The target was a DUF5348 domain-containing protein from the Bacteroidota/Chlorobiota group, with the sequence: MKYLTSQPEVGKKYRIELNGTEIYDATVIEHEGGCWAKIRVDNVLPGEYAGFYSNGQEFDLKLSRYNLLEFDTQQ

The starting binder was a nanobody (VHH), with the sequence: QVQLQESGGGLVQAGGSLRLSCAASGTIYEINAMGWYRQAPGKERELVAGILHFDETNYADSVKGRFTISRDNAKNTVYLQMNSLKPEDTAVYYCAVLATGRGPGGKLRLYWGQGTQVTVSS

Backbone model:
Amino acid sequence: MKYLTSQPEVGKKYRIELNGTEIYDATVIEHEGGCWAKIRVDNVLPGEYAGFYSNGQEFDLKLSRYNLLEFDTQQ
Amino acid sequence: QVQLQESGGGLVQAGGSLRLSCAASGTIYEINAMGWYRQAPGKERELVAGILHFDETNYADSVKGRFTISRDNAKNTVYLQMNSLKPEDTAVYYCAVLATGRGPGGKLRLYWGQGTQVTVSS
Repeated sequence: MKYLTSQPEVGKKYRIELNGTEIYDATVIEHEGGCWAKIRVDNVLPGEYAGFYSNGQEFDLKLSRYNLLEFDTQQ
Repeated sequence: QVQLQESGGGLVQAGGSLRLSCAASGTIYEINAMGWYRQAPGKERELVAGILHFDETNYADSVKGRFTISRDNAKNTVYLQMNSLKPEDTAVYYCAVLATGRGPGGKLRLYWGQGTQVTVSS
């Protein structure tokens, strides 16, 4: 997986990372080119913060405060 | 170390309201999330509401529209306003804080309160 260095794409899945910790995988369901994207949580990863999220939840994510990881398409 | 001080639980009639408070103190560089979980007897602990770094909020479906999470950044305090309470809301409610205690390179740690009982009678 590689860090996303551009704007996320609607319909695409990313792993959300904060402060070196991977938290969940999510699909971007709305994004109009700004600082926010609406996402749907696909898979909450194990960890101390897992209880703050649920699979299927949708919410607005502030893109400038999280790292998004792209999944490898060659696998 | 982060310390959590919970208050506001108790007994209330169905349809009533309660407001829970939880203040975080100690060695805190940055609070990344604060929230409330609950656990009823025989059930798994579940997220009730969370508030993230930039006031993004998450709610369990069973409480949407009835509960409101908020925080006071100056006091590192999270609140849960619980309106239109139902007997099904009866549980021990736990404050949870996800924070870094050291500088910007510190690891996130999850801290838990001791829990406060909320009992809703019909």

Residues are numbered sequentially along each chain, not by an antibody scheme. The target site comprised helical Gly51 and Phe52; strand residues Leu18, Thr21, Ile23, Gln57, Phe59 and Lys62; and loop residues Asn19, Glu48, Tyr49, Tyr53, Ser54, Arg65 and Tyr66. All structures and outcomes were computed, and none was measured in an assay. Each candidate was made by mutating the binder and was compared with its parent sequence, the best design up to that point.

## Candidate 1: Glu56Val

Glu56 lay in CDR2 of the starting binder, which could not be placed reliably on the target. For Glu56Val, binding was expected to be much stronger, and it became the parent sequence. Val56 rested against target Phe59, whose ring probably suited a small hydrophobic neighbour better than a carboxylate.

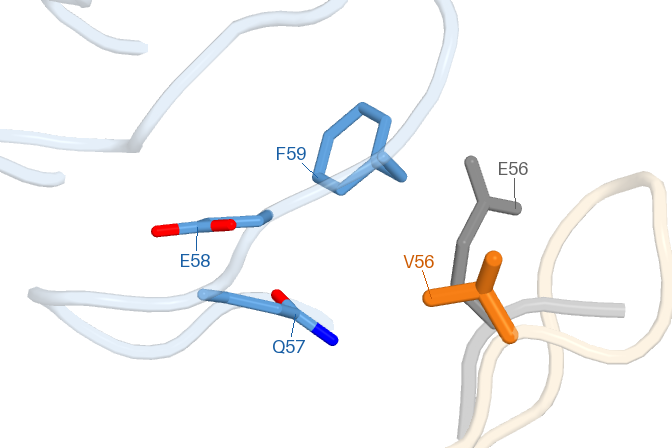
Glu56Val near target Gln57, Glu58 and Phe59, with the old binder overlaid on the new pose, the old side chain gray, the new one orange and target residues blue. Only one of the repeated predictions is pictured each time, with dashes for its possible hydrogen bonds; only those that persist from model to model count as bonds in the text.

## Candidate 2: Gly35Leu

Gly35, in CDR1, only grazed target Phe52. Relative to the parent sequence, Gly35Leu sharply reduced predicted binding and was discarded. The complex no longer had a dependable arrangement, suggesting too little room for leucine beside the ring.

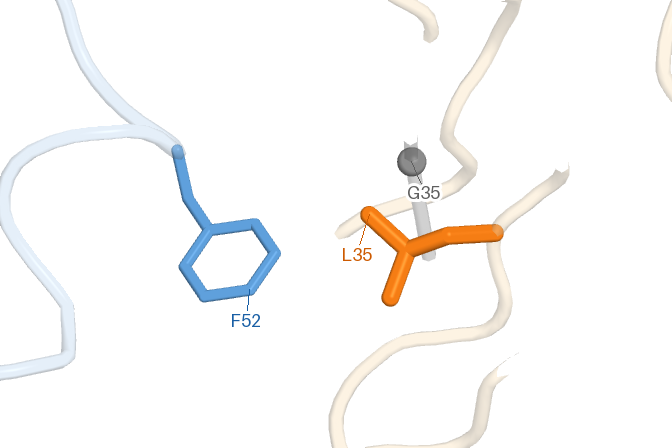
Gly35Leu beside target Phe52.

## Candidate 3: Thr100Ser

Thr100, in CDR3, hydrogen-bonded to target Arg65. In the model, Thr100Ser left the binder worse at binding, so threonine stayed. Ser100 bonded to target Asn19 instead, and the binder's Pro104 lost its backbone hydrogen bonds to target Asn19 and Arg65. Threonine's methyl group may have helped to orient the loop.

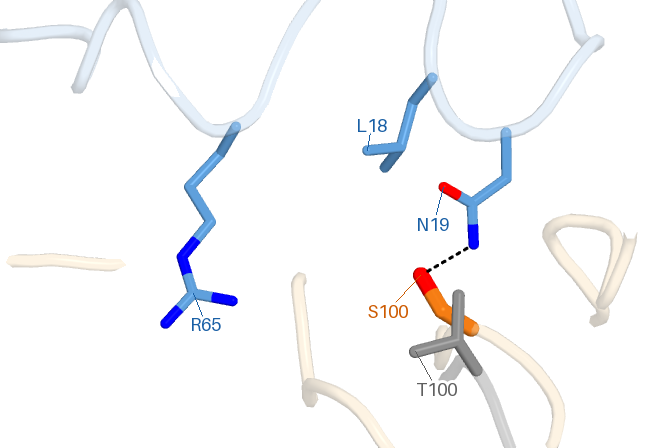
Thr100Ser with target Leu18, Asn19 and Arg65.

## Candidate 4: Pro104Tyr

Pro104, also in CDR3, reached target Asn19 and Arg65 through backbone hydrogen bonds. The Pro104Tyr form was predicted to perform worse than the parent sequence and was dropped. Tyr104 found no lasting partner, and the bond from Thr100 to target Arg65 disappeared. Proline's rigidity had probably held the backbone in a useful shape.

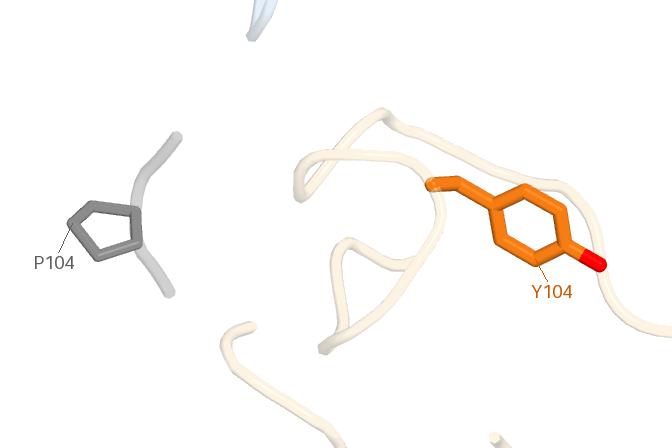
Pro104Tyr, with the old binder overlaid on the new pose and no target residue near enough to draw.

## Candidate 5: Asn32Glu and His53Ser

Asn32, in CDR1, hydrogen-bonded to target Tyr66, while the binder's His53, in CDR2, made no consistent contact. With Asn32Glu and His53Ser together, predicted binding went up, and both entered the parent sequence.

Glu32 formed a salt bridge with target Arg65, hydrogen-bonded to target Tyr53 and Tyr66, and lay against Leu18 and Tyr66. Ser53 and the Ile31 backbone also bonded to Arg65, whereas Thr100 and Pro104 lost their hydrogen bonds to the target. Charge pairing was a plausible source of the gain, but neither mutation was tested alone.

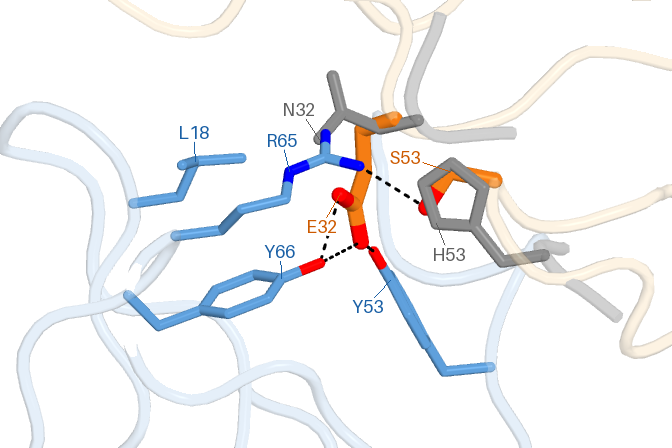
Asn32Glu and His53Ser with target Leu18, Tyr53, Arg65 and Tyr66.

## Candidate 6: Gly35Ala

Gly35 still made only glancing contact with target Phe52. For Gly35Ala, binding was expected to be weaker than the parent's, and glycine was retained. Ala35 did meet the ring, but the binder's Tyr37 lost contact with it, and Asn58 lost a hydrogen bond to target Ser54. Even a methyl group seemed enough to disturb this close fit.

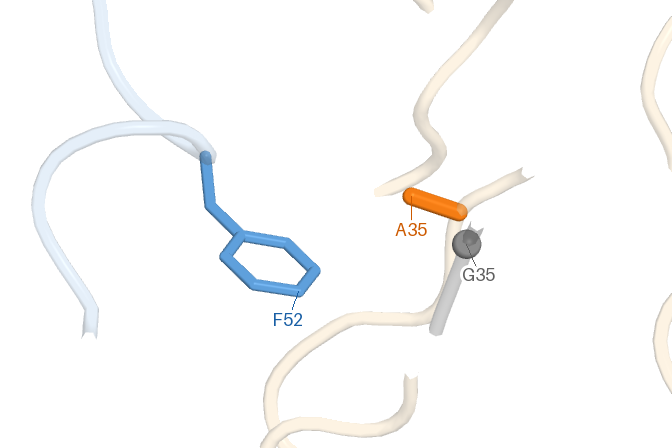
Gly35Ala beside target Phe52.

## Candidate 7: Asp55Gly

Asp55, in CDR2, had no regular partner on the target. Asp55Gly did essentially nothing to predicted binding, and the parent sequence stood. Gly55 was equally unengaged, consistent with a position that contributed little to the interface.

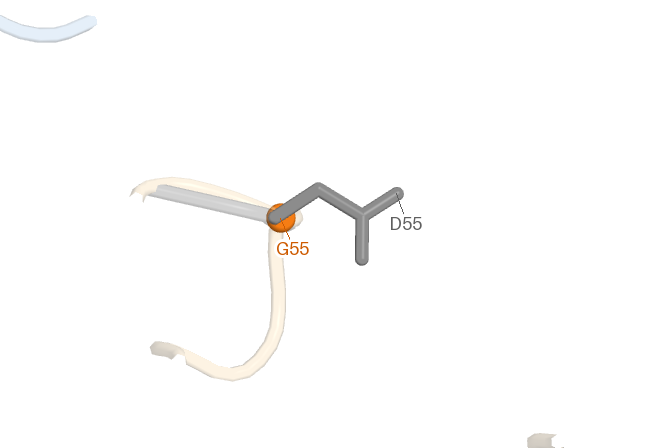
Asp55Gly, with no target residue near enough to draw.

## Candidate 8: Phe54Leu

Phe54, in CDR2, lay against target Trp36, Lys62 and Arg65. In the model, Phe54Leu left binding no better or worse and was not adopted. Leu54 kept the contact with Trp36 and touched target Asp60 in place of the basic residues, while the Ile31 backbone lost its bond to Arg65. An aromatic ring was apparently dispensable here.

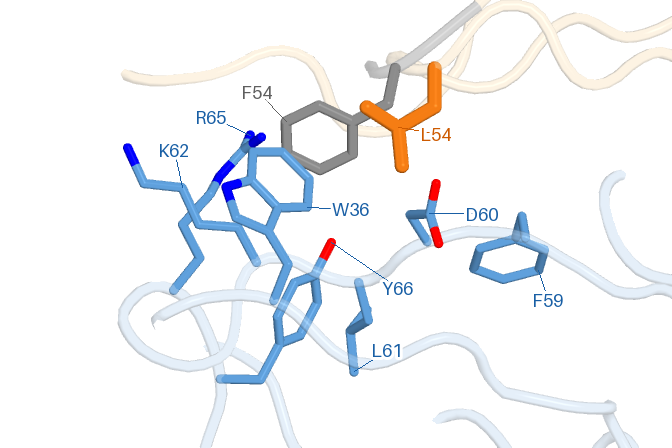
Phe54Leu among target residues including Trp36, Asp60, Lys62 and Arg65.

## Candidate 9: Ile31Val and Gly35Phe

In CDR1, the Ile31 backbone hydrogen-bonded to target Arg65, and Gly35 brushed target Phe52. The form carrying Ile31Val and Gly35Phe was predicted to perform far worse than the parent sequence and was set aside. It could not be positioned with confidence. Crowding at position 35 would fit the leucine and alanine results, although a contribution from Val31 could not be excluded.

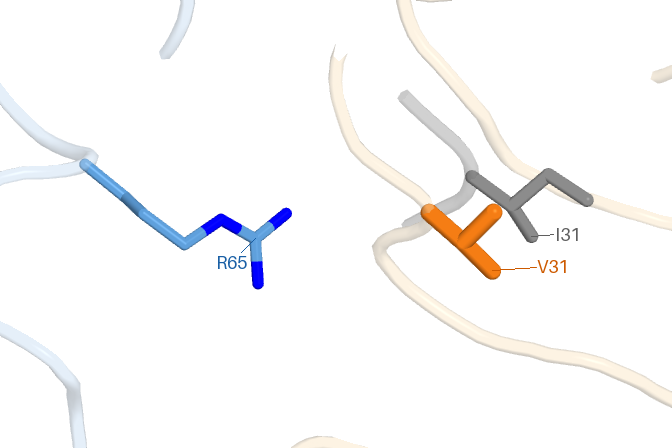
Ile31Val beside target Arg65.

## Candidate 10: Glu32Thr and Thr100Leu

Glu32 held its salt bridge to target Arg65 and its contacts with Leu18, Tyr53 and Tyr66, while Thr100 now rested on target Leu18 and Asn19. With Glu32Thr and Thr100Leu, predicted binding went down, and neither was kept.

Leu100 preserved threonine's contacts, but Thr32 only skimmed the target's leucine and tyrosines and could form no salt bridge. The missing charge was a likely cause, though the two mutations were not separated.

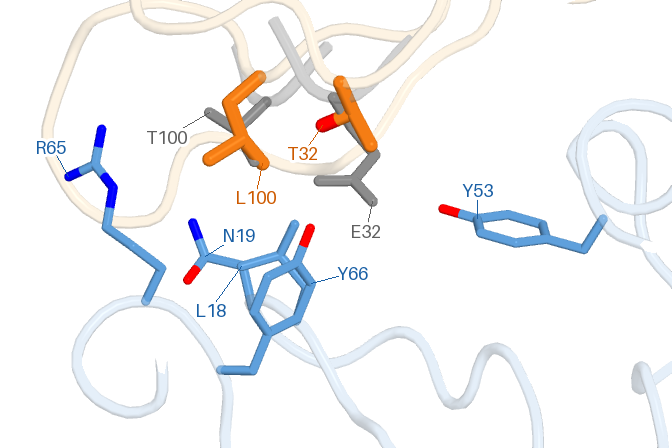
Glu32Thr and Thr100Leu with target Leu18, Asn19, Tyr53, Arg65 and Tyr66.

## Candidate 11: Glu32Asp

Glu32, with the same links to target Arg65, Leu18, Tyr53 and Tyr66, was next shortened by one carbon. For Glu32Asp, binding was expected to be stronger, and it became the parent sequence.

Asp32 retained the salt bridge to Arg65 and the hydrogen bond to Tyr66. The binder's Glu30 gained a salt bridge to target Lys62, Thr100 regained its bond to Arg65, and Pro104 regained its bond to target Asn19. Although some other contacts lapsed, the shorter acid seemed to let CDR1 and CDR3 engage this basic patch together.

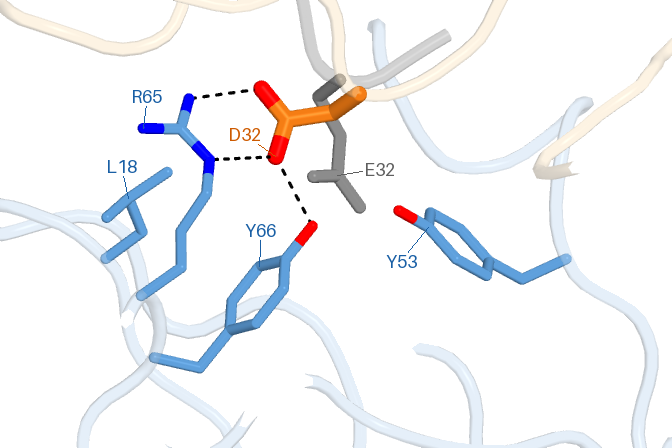
Glu32Asp with target Leu18, Tyr53, Arg65 and Tyr66.

## Candidate 12: Thr100Arg

Thr100 was once again hydrogen-bonded to target Arg65. Thr100Arg greatly reduced predicted binding and was discarded. No reliable binding mode remained, plausibly because a long, positive side chain both crowded and repelled the target's arginine.

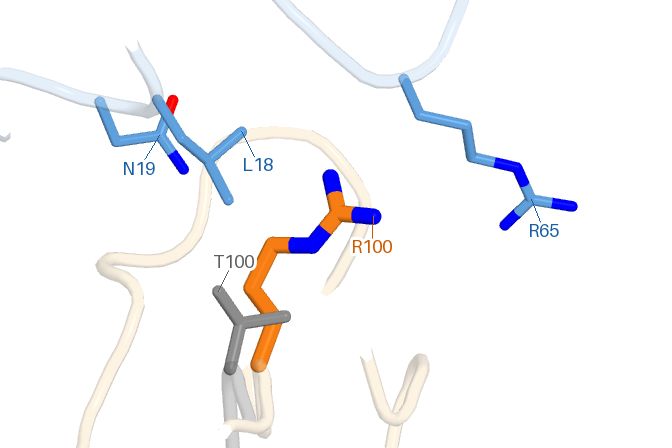
Thr100Arg with target Leu18, Asn19 and Arg65.

## Candidate 13: Leu110Val

Leu110, in CDR3, touched target Glu48 and Phe52 and bonded to Glu48 through its backbone. In the model, Leu110Val left the binder better at binding, and it joined the parent sequence. Val110 preserved these interactions, and the binder's Leu98 now reached target Tyr53. The smaller side chain may have allowed the loop to settle closer.

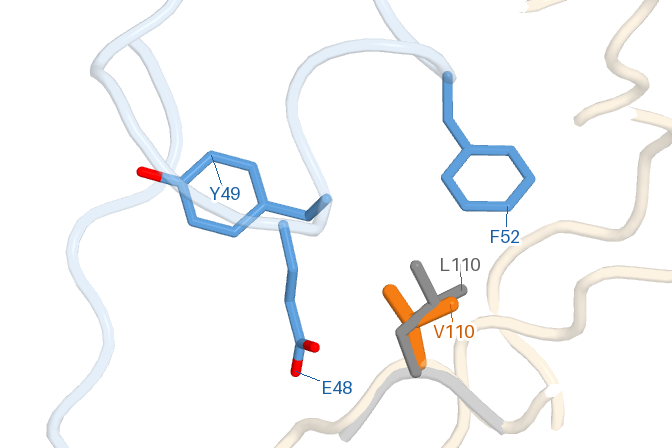
Leu110Val with target Glu48, Tyr49 and Phe52.

## Candidate 14: Leu98Phe

Leu98, in CDR3, nestled among target Tyr49, Phe52 and Tyr53. The Leu98Phe form was predicted to perform far worse than the parent sequence, so leucine remained.

Phe98 kept all three aromatic partners and added target Ile23, and Asp32 also gained contacts. However, Glu30 lost its salt bridge to target Lys62 and its nonpolar contact with Arg65, while Val56 left target Gln57. The larger ring may have shifted the binder, though the contacts did not fully explain so large a decline.

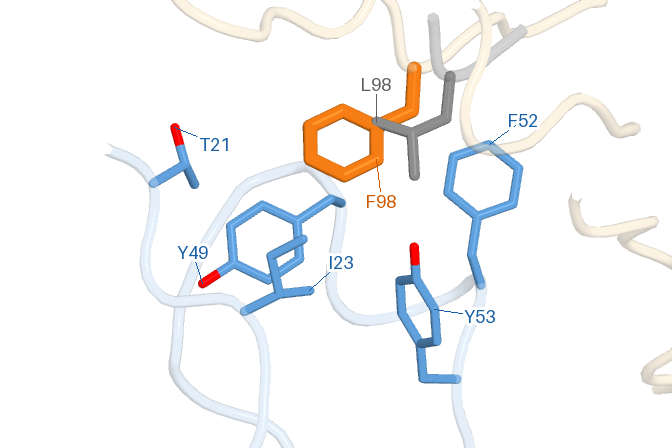
Leu98Phe with target Thr21, Ile23, Tyr49, Phe52 and Tyr53.

## Candidate 15: Val110Phe

Val110 lay against target Glu48 and Phe52, with a backbone hydrogen bond to Glu48. With Val110Phe, predicted binding fell steeply, and valine was retained. Phe110 additionally touched target Tyr49 but lost the backbone bond. Leu98 also parted from target Tyr53, and Glu30 from target Lys62. The order of valine, leucine and phenylalanine suggested that bulk here held the loop away from the surface.

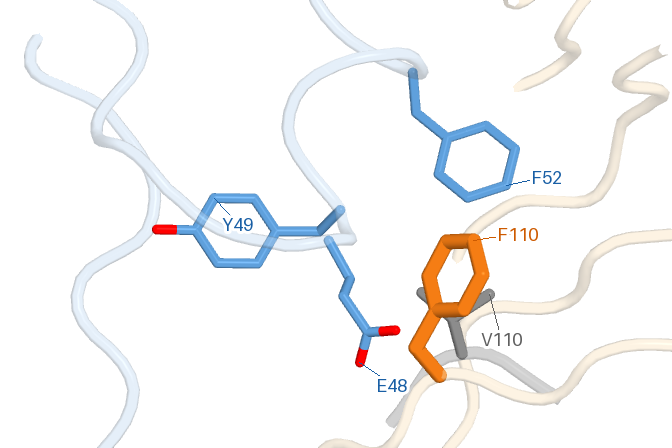
Val110Phe with target Glu48, Tyr49 and Phe52.

## Candidate 16: Val56Trp

Val56 sat against target Gln57 and Phe59. For Val56Trp, binding was expected to be weaker than the parent's, and it was not carried forward. Trp56 still met Phe59 but exchanged Gln57 for target Glu58. Taken with the original glutamate, this suggested that the strand favored a side chain both nonpolar and compact.

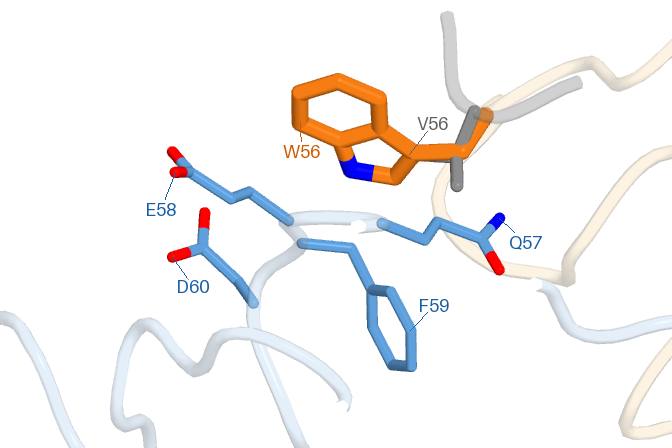
Val56Trp with target Gln57, Glu58, Phe59 and Asp60.

## Candidate 17: Glu30Asp and Asp32Ser

In CDR1, Glu30 formed salt bridges with target Lys62 and Arg65, while Asp32 paired with Arg65 and hydrogen-bonded to target Tyr66. Together, Glu30Asp and Asp32Ser markedly reduced predicted binding, and the parent sequence stood.

Asp30 reached only Arg65, Ser32 merely brushed target Leu18, Tyr53 and Tyr66, and Pro104 lost its bond to target Asn19. Shortening one acid and removing the other probably weakened the charge network, but their separate effects were unknown.

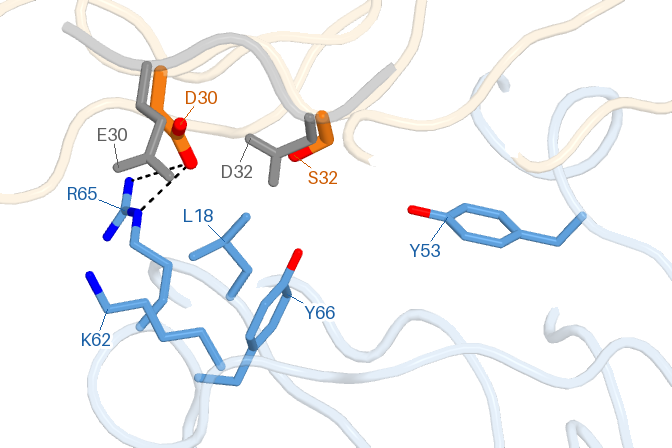
Glu30Asp and Asp32Ser with target Leu18, Tyr53, Lys62, Arg65 and Tyr66.

## The final design and the target's preferences

The best design overall was candidate 13, which differed from the start by Asn32Asp, His53Ser, Glu56Val and Leu110Val. It had a confidently modelled interface and far better predicted binding than the starting nanobody. Its sequence was: QVQLQESGGGLVQAGGSLRLSCAASGTIYEIDAMGWYRQAPGKERELVAGILSFDVTNYADSVKGRFTISRDNAKNTVYLQMNSLKPEDTAVYYCAVLATGRGPGGKLRVYWGQGTQVTVSS

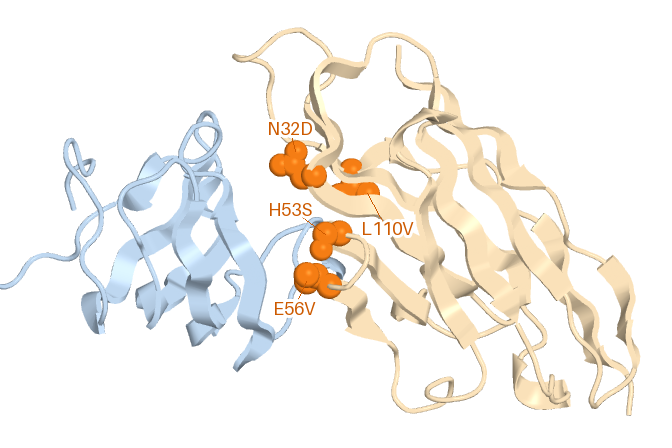
The final complex, with the target pale blue, the binder pale orange and side chains differing from the start as orange spheres.

At the target's basic patch of Lys62 and Arg65, the predictions favored acids of suitable reach: Glu30 spanning both residues, and the shorter Asp32 joining Arg65 and Tyr66. They also favored small, polar Thr100 beside Arg65, and proline at binder position 104, whose backbone, like that of Gly106, bonded to target Asn19.

On the target's aromatic surface, the predictions favored modest aliphatic side chains. Leu98 fitted among target Tyr49, Phe52 and Tyr53, Val110 against target Glu48 and Phe52, and Val56 against target Gln57 and Phe59, while Gly35 left room for Phe52. The binder's Ala33, Leu47, Leu52, Asn58 and Leu108 completed the interface but were never varied. Positions 54 and 55 each tolerated the one substitution tried.

The predictions argued against a side chain at binder position 35, large aromatics at 56, 98 or 110, positive charge at 100, and replacement of Pro104. They probably also disfavored removing the acid at 32, although that was only tested alongside other mutations. An added contact was repeatedly a poor trade when it came at the cost of hydrogen bonds or salt bridges elsewhere.